# A nanobody against a cupin type-2 domain-containing protein

Target, cupin type-2 domain-containing protein: MPDNLFTALPALDPQAAEQFDDLLRRPGLRIERIVSSGQASPPDFWYDQDEGEWVVVLSGSAGLRLEHEAEPRVLRPGDHLDIPPNCRHRVEWTEAGVTTVWLAVFYDA

Starting nanobody, numbered sequentially rather than by an antibody scheme: QLQLVESGGGLVQAGGSMRLSCAASRNKQFGLMGWHRQAPGKQRELVAKIDFDIPEYADSVKGRFTISRDNTKNTVYLQMNSLKVEDTAVYYCAAGSRPGYFDYWGQGTQVTVSS

The predicted pose of the binder on its target:
């Protein structure tokens, strides 16, 4: 099969785990596809990772909350942001009934 | 420095049961916890992982092993039933800040299944 970020997408099931695919690993860098279909971070869960993360939404939409901000950022296709190392963040929602495809680039601080 | 510490390994007869535990040395939230194993002369392989509260198992252990976690104790468990000689390996606890990638690894605990 050709390599394509929009193929092999799981069925819409918000009760299933999000799909995480490791696309590339090199020293100090990795690239990951994330596929969501209505999942959100569990209550009171915050990501706090030592890697920086540059992320873009390629389809669907999501609300990404940075701990220091009062409101989630709404990410639509083409929207991207850089999450610095140890910047606490959570996914407050991903669009229900829609496949949301994210591309994440993790980098060393 | 965060450490993952395994416990519960040892010697067990085939057909028996064993429960492994793994606790983190610091209070840190993990999106991913899991168990890998490495038998002599083989590559390390995933046994089970739990993505938030959603478990996934290697085909070789489905129906025999159960992964669970206690987020209040920052602990992950592996209940191993109907053990086979082929399950003999060093079992490693692993955890990740987020699903999809294991950032932290334990030192391993030996499980030996005798016939």

Nothing was measured in a lab: every structure was computed, and each effect was judged from the predicted interface.

## The binder's CDR loops

Round 1 made the changes P99L and G100K in the binder's CDR3, and predicted affinity was far lower than for the starting design, which remained the parent. Binder P99 had rested against target F20 and Y47, while G100 only grazed F20. The variant could not be placed reliably on the target, so its contacts were unknown and neither change could be singled out.

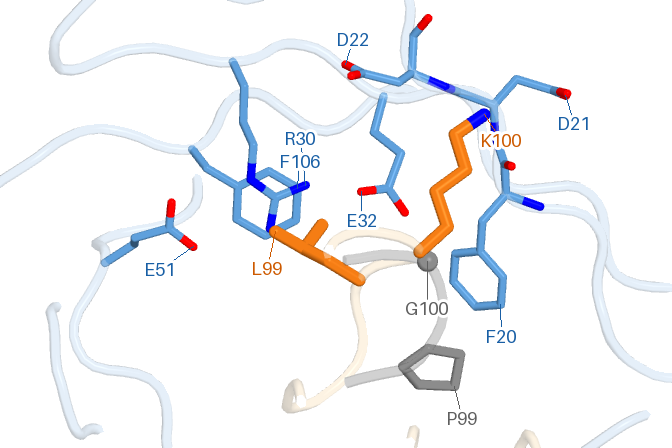
P99L and G100K laid onto the parent's pose near target F20, R30 and E32, with old side chains gray, new ones orange and target residues blue. Only one of the repeated predictions is pictured each time, with dashes for its possible hydrogen bonds; the discussion ignores those that don't recur across predictions.

Round 2 paired K28N in CDR1 with F52M in CDR2 and scored far below the parent. Binder K28 had hydrogen-bonded to the backbone of target D48, and the F52 ring had lain against target P42, F45 and Y47. Losing either interaction might have mattered, but no dependable pose emerged to show it. Both changes were dropped.

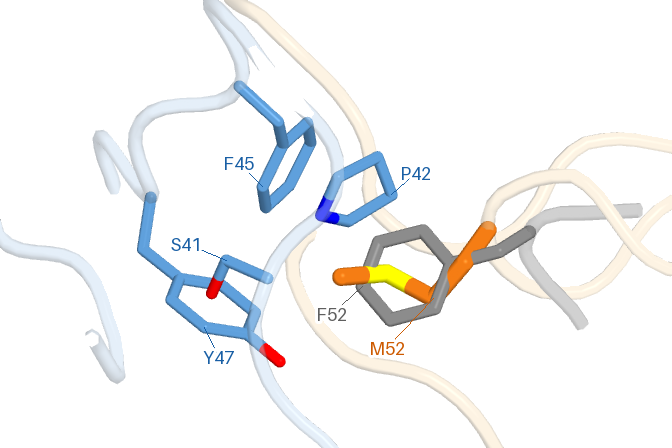
F52M beside target P42, F45 and Y47.

Round 3 introduced I54F in CDR2 and G100S in CDR3, and the predicted effect was positive. Binder F54 kept isoleucine's contacts with target A16 and A17 and also reached Q15. Where glycine had offered no side chain, binder S100 sat against target F20 and E32 and hydrogen-bonded to R30 and E32. A hydroxyl can both donate and accept, which suits such oppositely charged neighbors. Either change could have supplied the gain, and both entered the new parent.

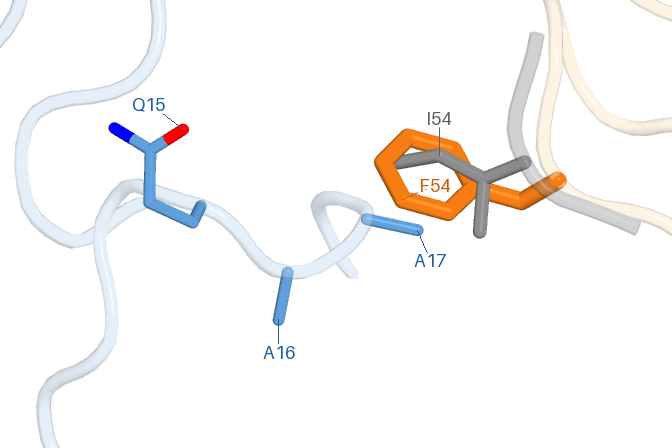
I54F beside target Q15, A16 and A17.

Round 4 combined Q29M in CDR1 with the reversal F54I, underperformed in silico and was set aside. Binder Q29 had hydrogen-bonded to the backbone of target D44 and W46. Methionine lay along the same loop but had no amide to make those bonds. Binder I54, meanwhile, only brushed target A17, so both positions gave something up.

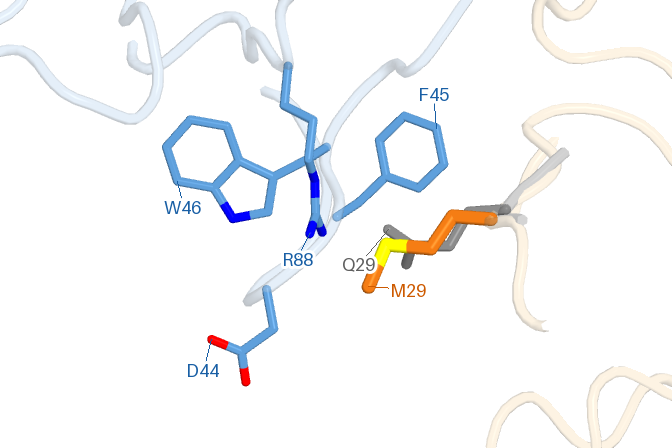
Q29M beside target D44, F45 and W46.

## The target's arginines and the loop from D44 to D50

Round 5 tested Y101N alone in CDR3, and it was predicted to strengthen binding. The tyrosine had leaned on target R25, whereas asparagine hydrogen-bonded to R25 and lay against target R30. A compact polar group probably suited these arginines better than a large ring. The variant became the parent, even though binder R98 lost its salt bridge to target E32.

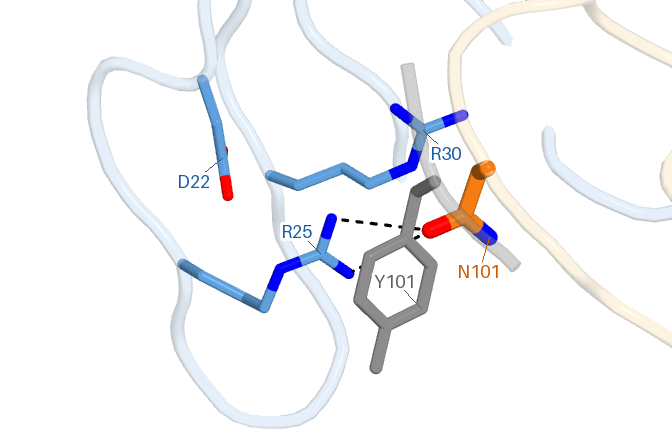
Y101N beside target R25 and R30.

With K28Q and F54I, round 6 had a strongly negative predicted effect, and the parent stood. Binder Q28 lost lysine's hydrogen bond to the target D48 backbone and found no stable partner, while I54 fell short of target Q15. Binder S97 also let go of target D48 and Q49, and binder R98 lost its hydrogen bond to Q49 while regaining the bridge to target E32. This wider loosening may explain the size of the drop.

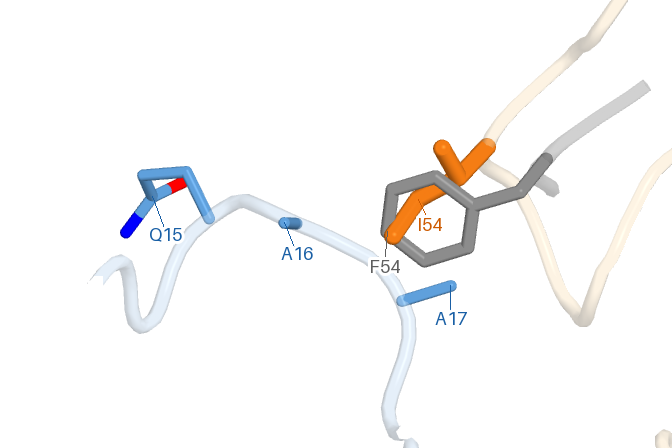
F54I beside target Q15, A16 and A17.

Round 7 tried Q29P with N101Y, scored below the parent and was discarded. Proline touched target F45, W46 and D48 but could not reproduce glutamine's hydrogen bonds to the target backbone. Binder Y101 gave up the hydrogen bond to target R25, undoing round 5. Salt bridges gained from binder K28 to target D50 and from binder R98 to target E32 apparently did not compensate.

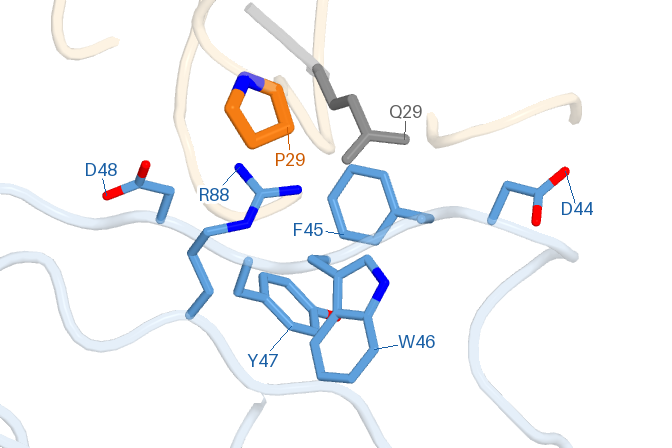
Q29P beside target D44, F45, W46 and D48.

## Around target A17, F20 and Y47

In round 8, P99I on its own gave far lower predicted affinity and was not kept. Isoleucine still met target F20 but missed Y47, and binder F52 lost its contact with that tyrosine too. Proline's ring restricts the backbone, so it may have held CDR3 in a shape that another nonpolar residue could not maintain.

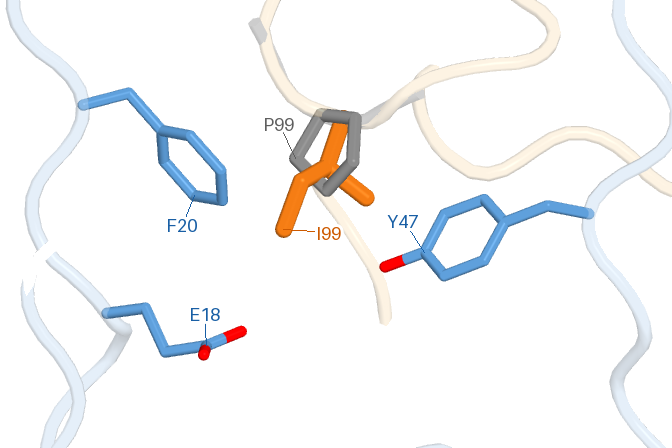
P99I beside target E18, F20 and Y47.

Round 9 made the single change F54V, which was predicted to weaken binding, so phenylalanine stayed. Its ring had spanned target Q15, A16 and A17, while valine reached only A17. With no second change to cloud the result, this suggested that binder position 54 needed enough surface to cover that loop.

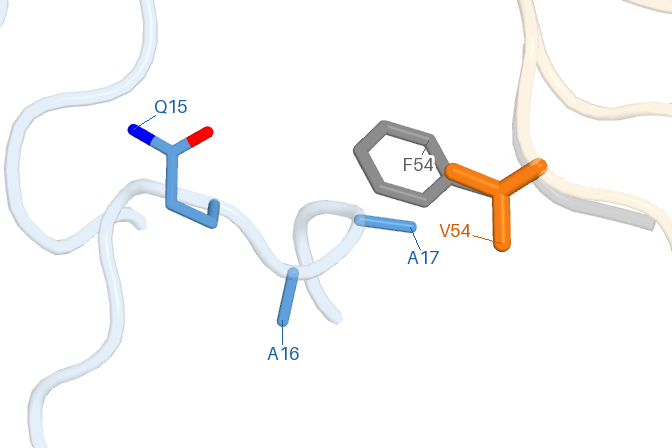
F54V beside target Q15, A16 and A17.

Round 10 brought G31A in CDR1 together with S97A in CDR3, and the pair outperformed the parent in silico. Binder A31 lightly touched target F45 and Y47, where glycine had grazed only F45. Binder A97 stayed against target Q49 but lost serine's hydrogen bond to the D48 backbone. Nearby, the bond from binder S100 to target R30 reappeared, and binder P99 lost contact with target Y47. These mixed shifts did not clearly explain the gain. Both alanines were carried forward.

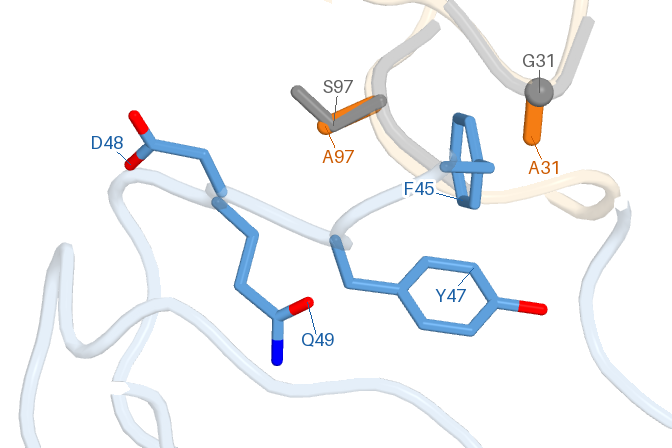
S97A and G31A beside target F45, Y47, D48 and Q49.

Round 11 combined F52M with P99W and scored far below this new parent. Methionine kept the contacts with target P42, F45 and Y47, but binder W99 left target F20 to lie against R30, its backbone hydrogen-bonding to target R25. The nanobody shifted on the target, separating binder A97 from target Q49 and binder R98 from target Y47. That rearrangement may have been the cost, and neither change was retained.

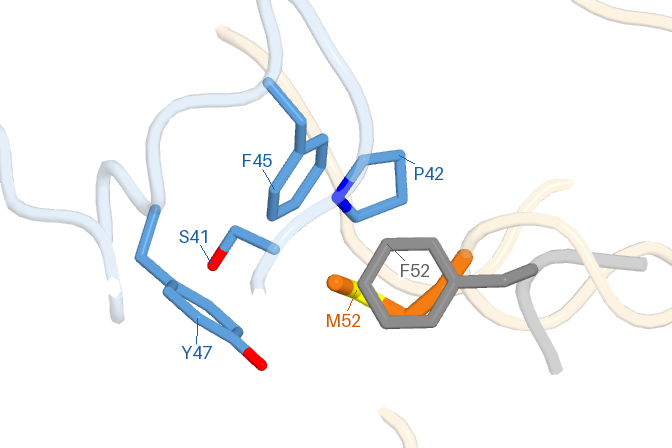
F52M beside target S41, P42, F45 and Y47.

For P99R in round 12, the predicted effect was strongly negative. Proline had touched only target F20, whereas arginine reached target E18, F20 and Y47 and formed a salt bridge with E18. The richer contacts did not explain the result, which again hinted at a role for proline in loop shape. The parent kept P99.

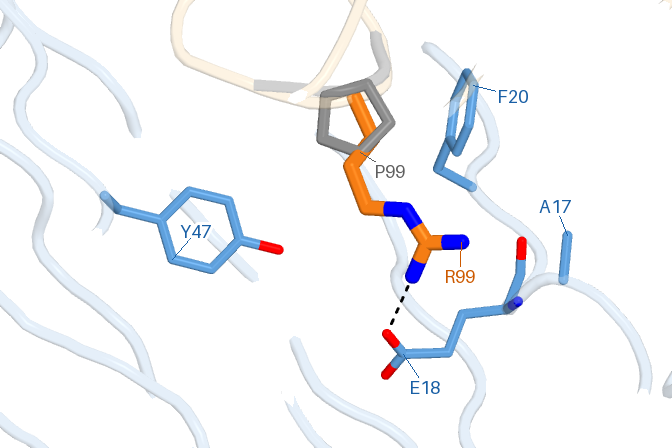
P99R beside target E18, F20 and Y47.

Round 13 isolated P99W, which underperformed by a wide margin in silico and was dropped. Tryptophan lay against target F20 and E32, while binder S100 lost its own contact with F20, perhaps through crowding. This change was therefore enough for a large loss without the F52M of round 11. Branched, charged and aromatic replacements had now all fared alike, pointing to the loss of proline itself as the likely cause.

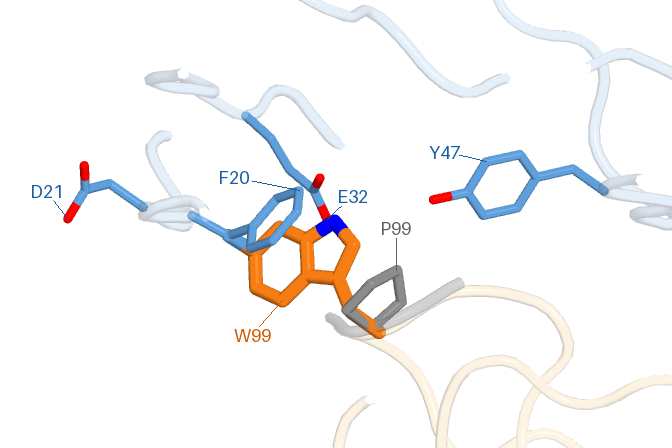
P99W beside target F20, E32 and Y47.

## The target's charged strands and neighboring loops

Round 14 made the change S100T, and predicted affinity was lower, so serine remained. Threonine preserved the contact with target F20 and the hydrogen bonds to R30 and E32, and it also pressed against E32. Binder K28 even gained a salt bridge to target D48. The contacts gave no clear reason for the loss, although the extra methyl group may have fitted poorly in a tight space.

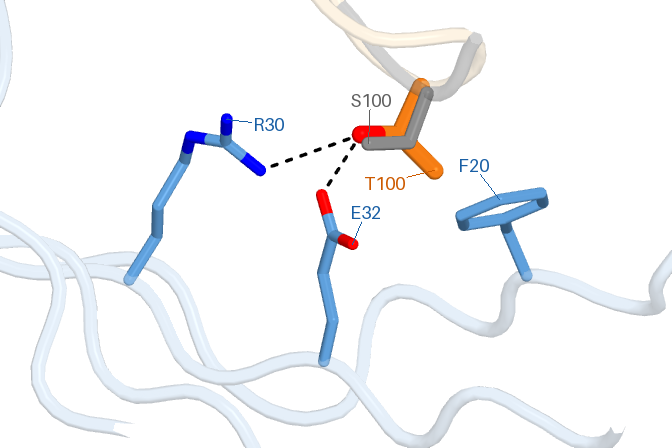
S100T beside target F20, R30 and E32.

F52N, in round 15, was predicted to weaken binding greatly and was rejected. Binder F52 had covered target P42, F45 and Y47, but asparagine retained only P42. Proline and aromatic rings present a largely nonpolar surface, which a short polar amide probably matched much less well than a phenyl ring.

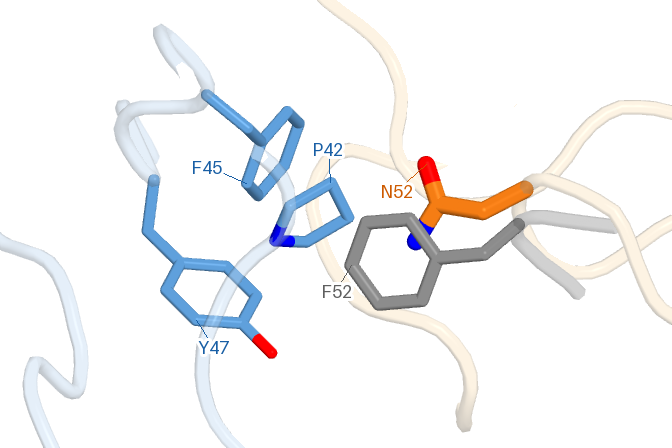
F52N beside target P42, F45 and Y47.

Round 16 paired Q29N with F54Y and scored far below the parent, which stayed in place. The shorter binder N29 still hydrogen-bonded to the backbone of target W46 but no longer to D44. Binder Y54 kept phenylalanine's contacts and added a hydrogen bond to the target Q15 backbone. Lost reach at position 29 would fit rounds 4 and 7, but a cost from the tyrosine hydroxyl could not be excluded.

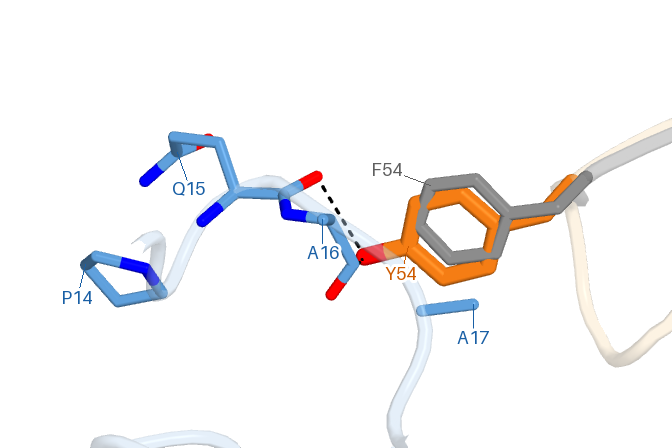
F54Y beside target Q15, A16 and A17.

Round 17 tested N101T, and predicted affinity was essentially unchanged, leaving asparagine in the parent. Binder N101 had hydrogen-bonded to target R25 and rested on R30, while threonine hydrogen-bonded to R30 instead. Read alongside round 5, this suggested that a small polar side chain could serve by engaging either arginine.

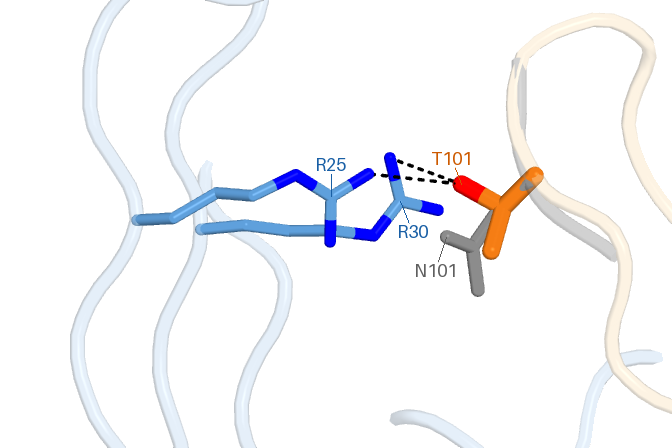
N101T beside target R25 and R30.

Round 18 introduced A31Y in CDR1 and Y104D in CDR3, with a strongly negative predicted effect. Binder Y31 made fuller contact than alanine, covering target P42, F45 and Y47. However, binder F52 lost target Y47 and binder F54 lost target Q15, as though the new ring had crowded CDR2. Binder D104 also gave up tyrosine's hydrogen bond to target D50 and brought a negative charge toward an acidic loop. Either change could have been responsible, and neither was kept.

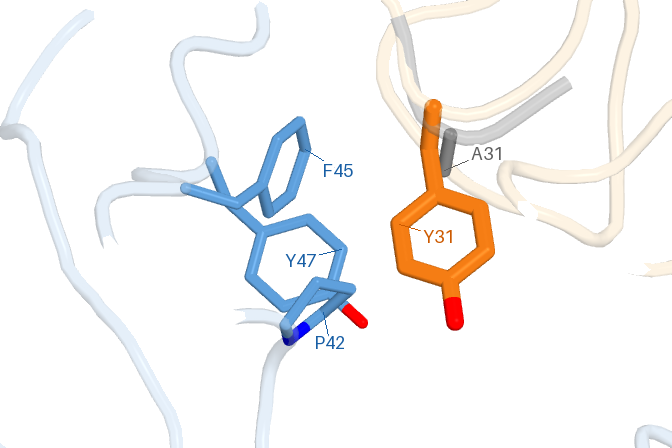
A31Y beside target P42, F45 and Y47.

## The whole interface

The best design was the parent established in round 10, carrying G31A, I54F, S97A, G100S and Y101N. It scored far above the starting nanobody, and its interface was predicted with confidence.

Final nanobody: QLQLVESGGGLVQAGGSMRLSCAASRNKQFALMGWHRQAPGKQRELVAKIDFDFPEYADSVKGRFTISRDNTKNTVYLQMNSLKVEDTAVYYCAAGARPSNFDYWGQGTQVTVSS

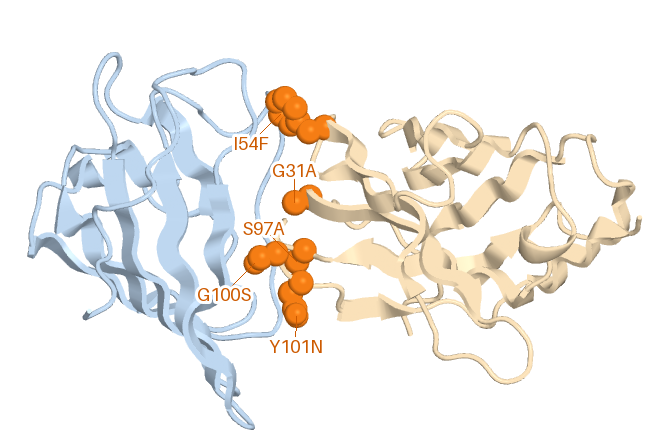
The final complex, with the target pale blue, the binder pale orange and side chains that differ from the start shown as orange spheres.

Against this target, the predictions favored phenylalanine at binder positions 52 and 54, the first covering target P42, F45 and Y47 and the second spanning target Q15 to A17. In CDR1 they favored K28 and Q29, long polar side chains that reached the target backbone at D48 and at D44 and W46, respectively. They also favored alanine at binder positions 31 and 97. The evidence for positions 28, 29, 31 and 97 came only from paired changes.

In CDR3, the predictions favored proline at 99 against target F20, serine at 100 bonding to target R30 and E32, and a small polar residue such as asparagine or threonine at 101. Binder R98 formed salt bridges with target E32 and E53 and lay against Y47, Q49 and F106, but it was never varied. Binder Y104, which bonded to target D50, was never changed alone.

The predictions argued most clearly against replacing binder P99 or putting a small polar residue at 52, and also against shrinking 54, enlarging 100 or returning tyrosine to 101. Extra contacts alone were a poor guide, since several variants gained a salt bridge or hydrogen bond and still had lower predicted affinity.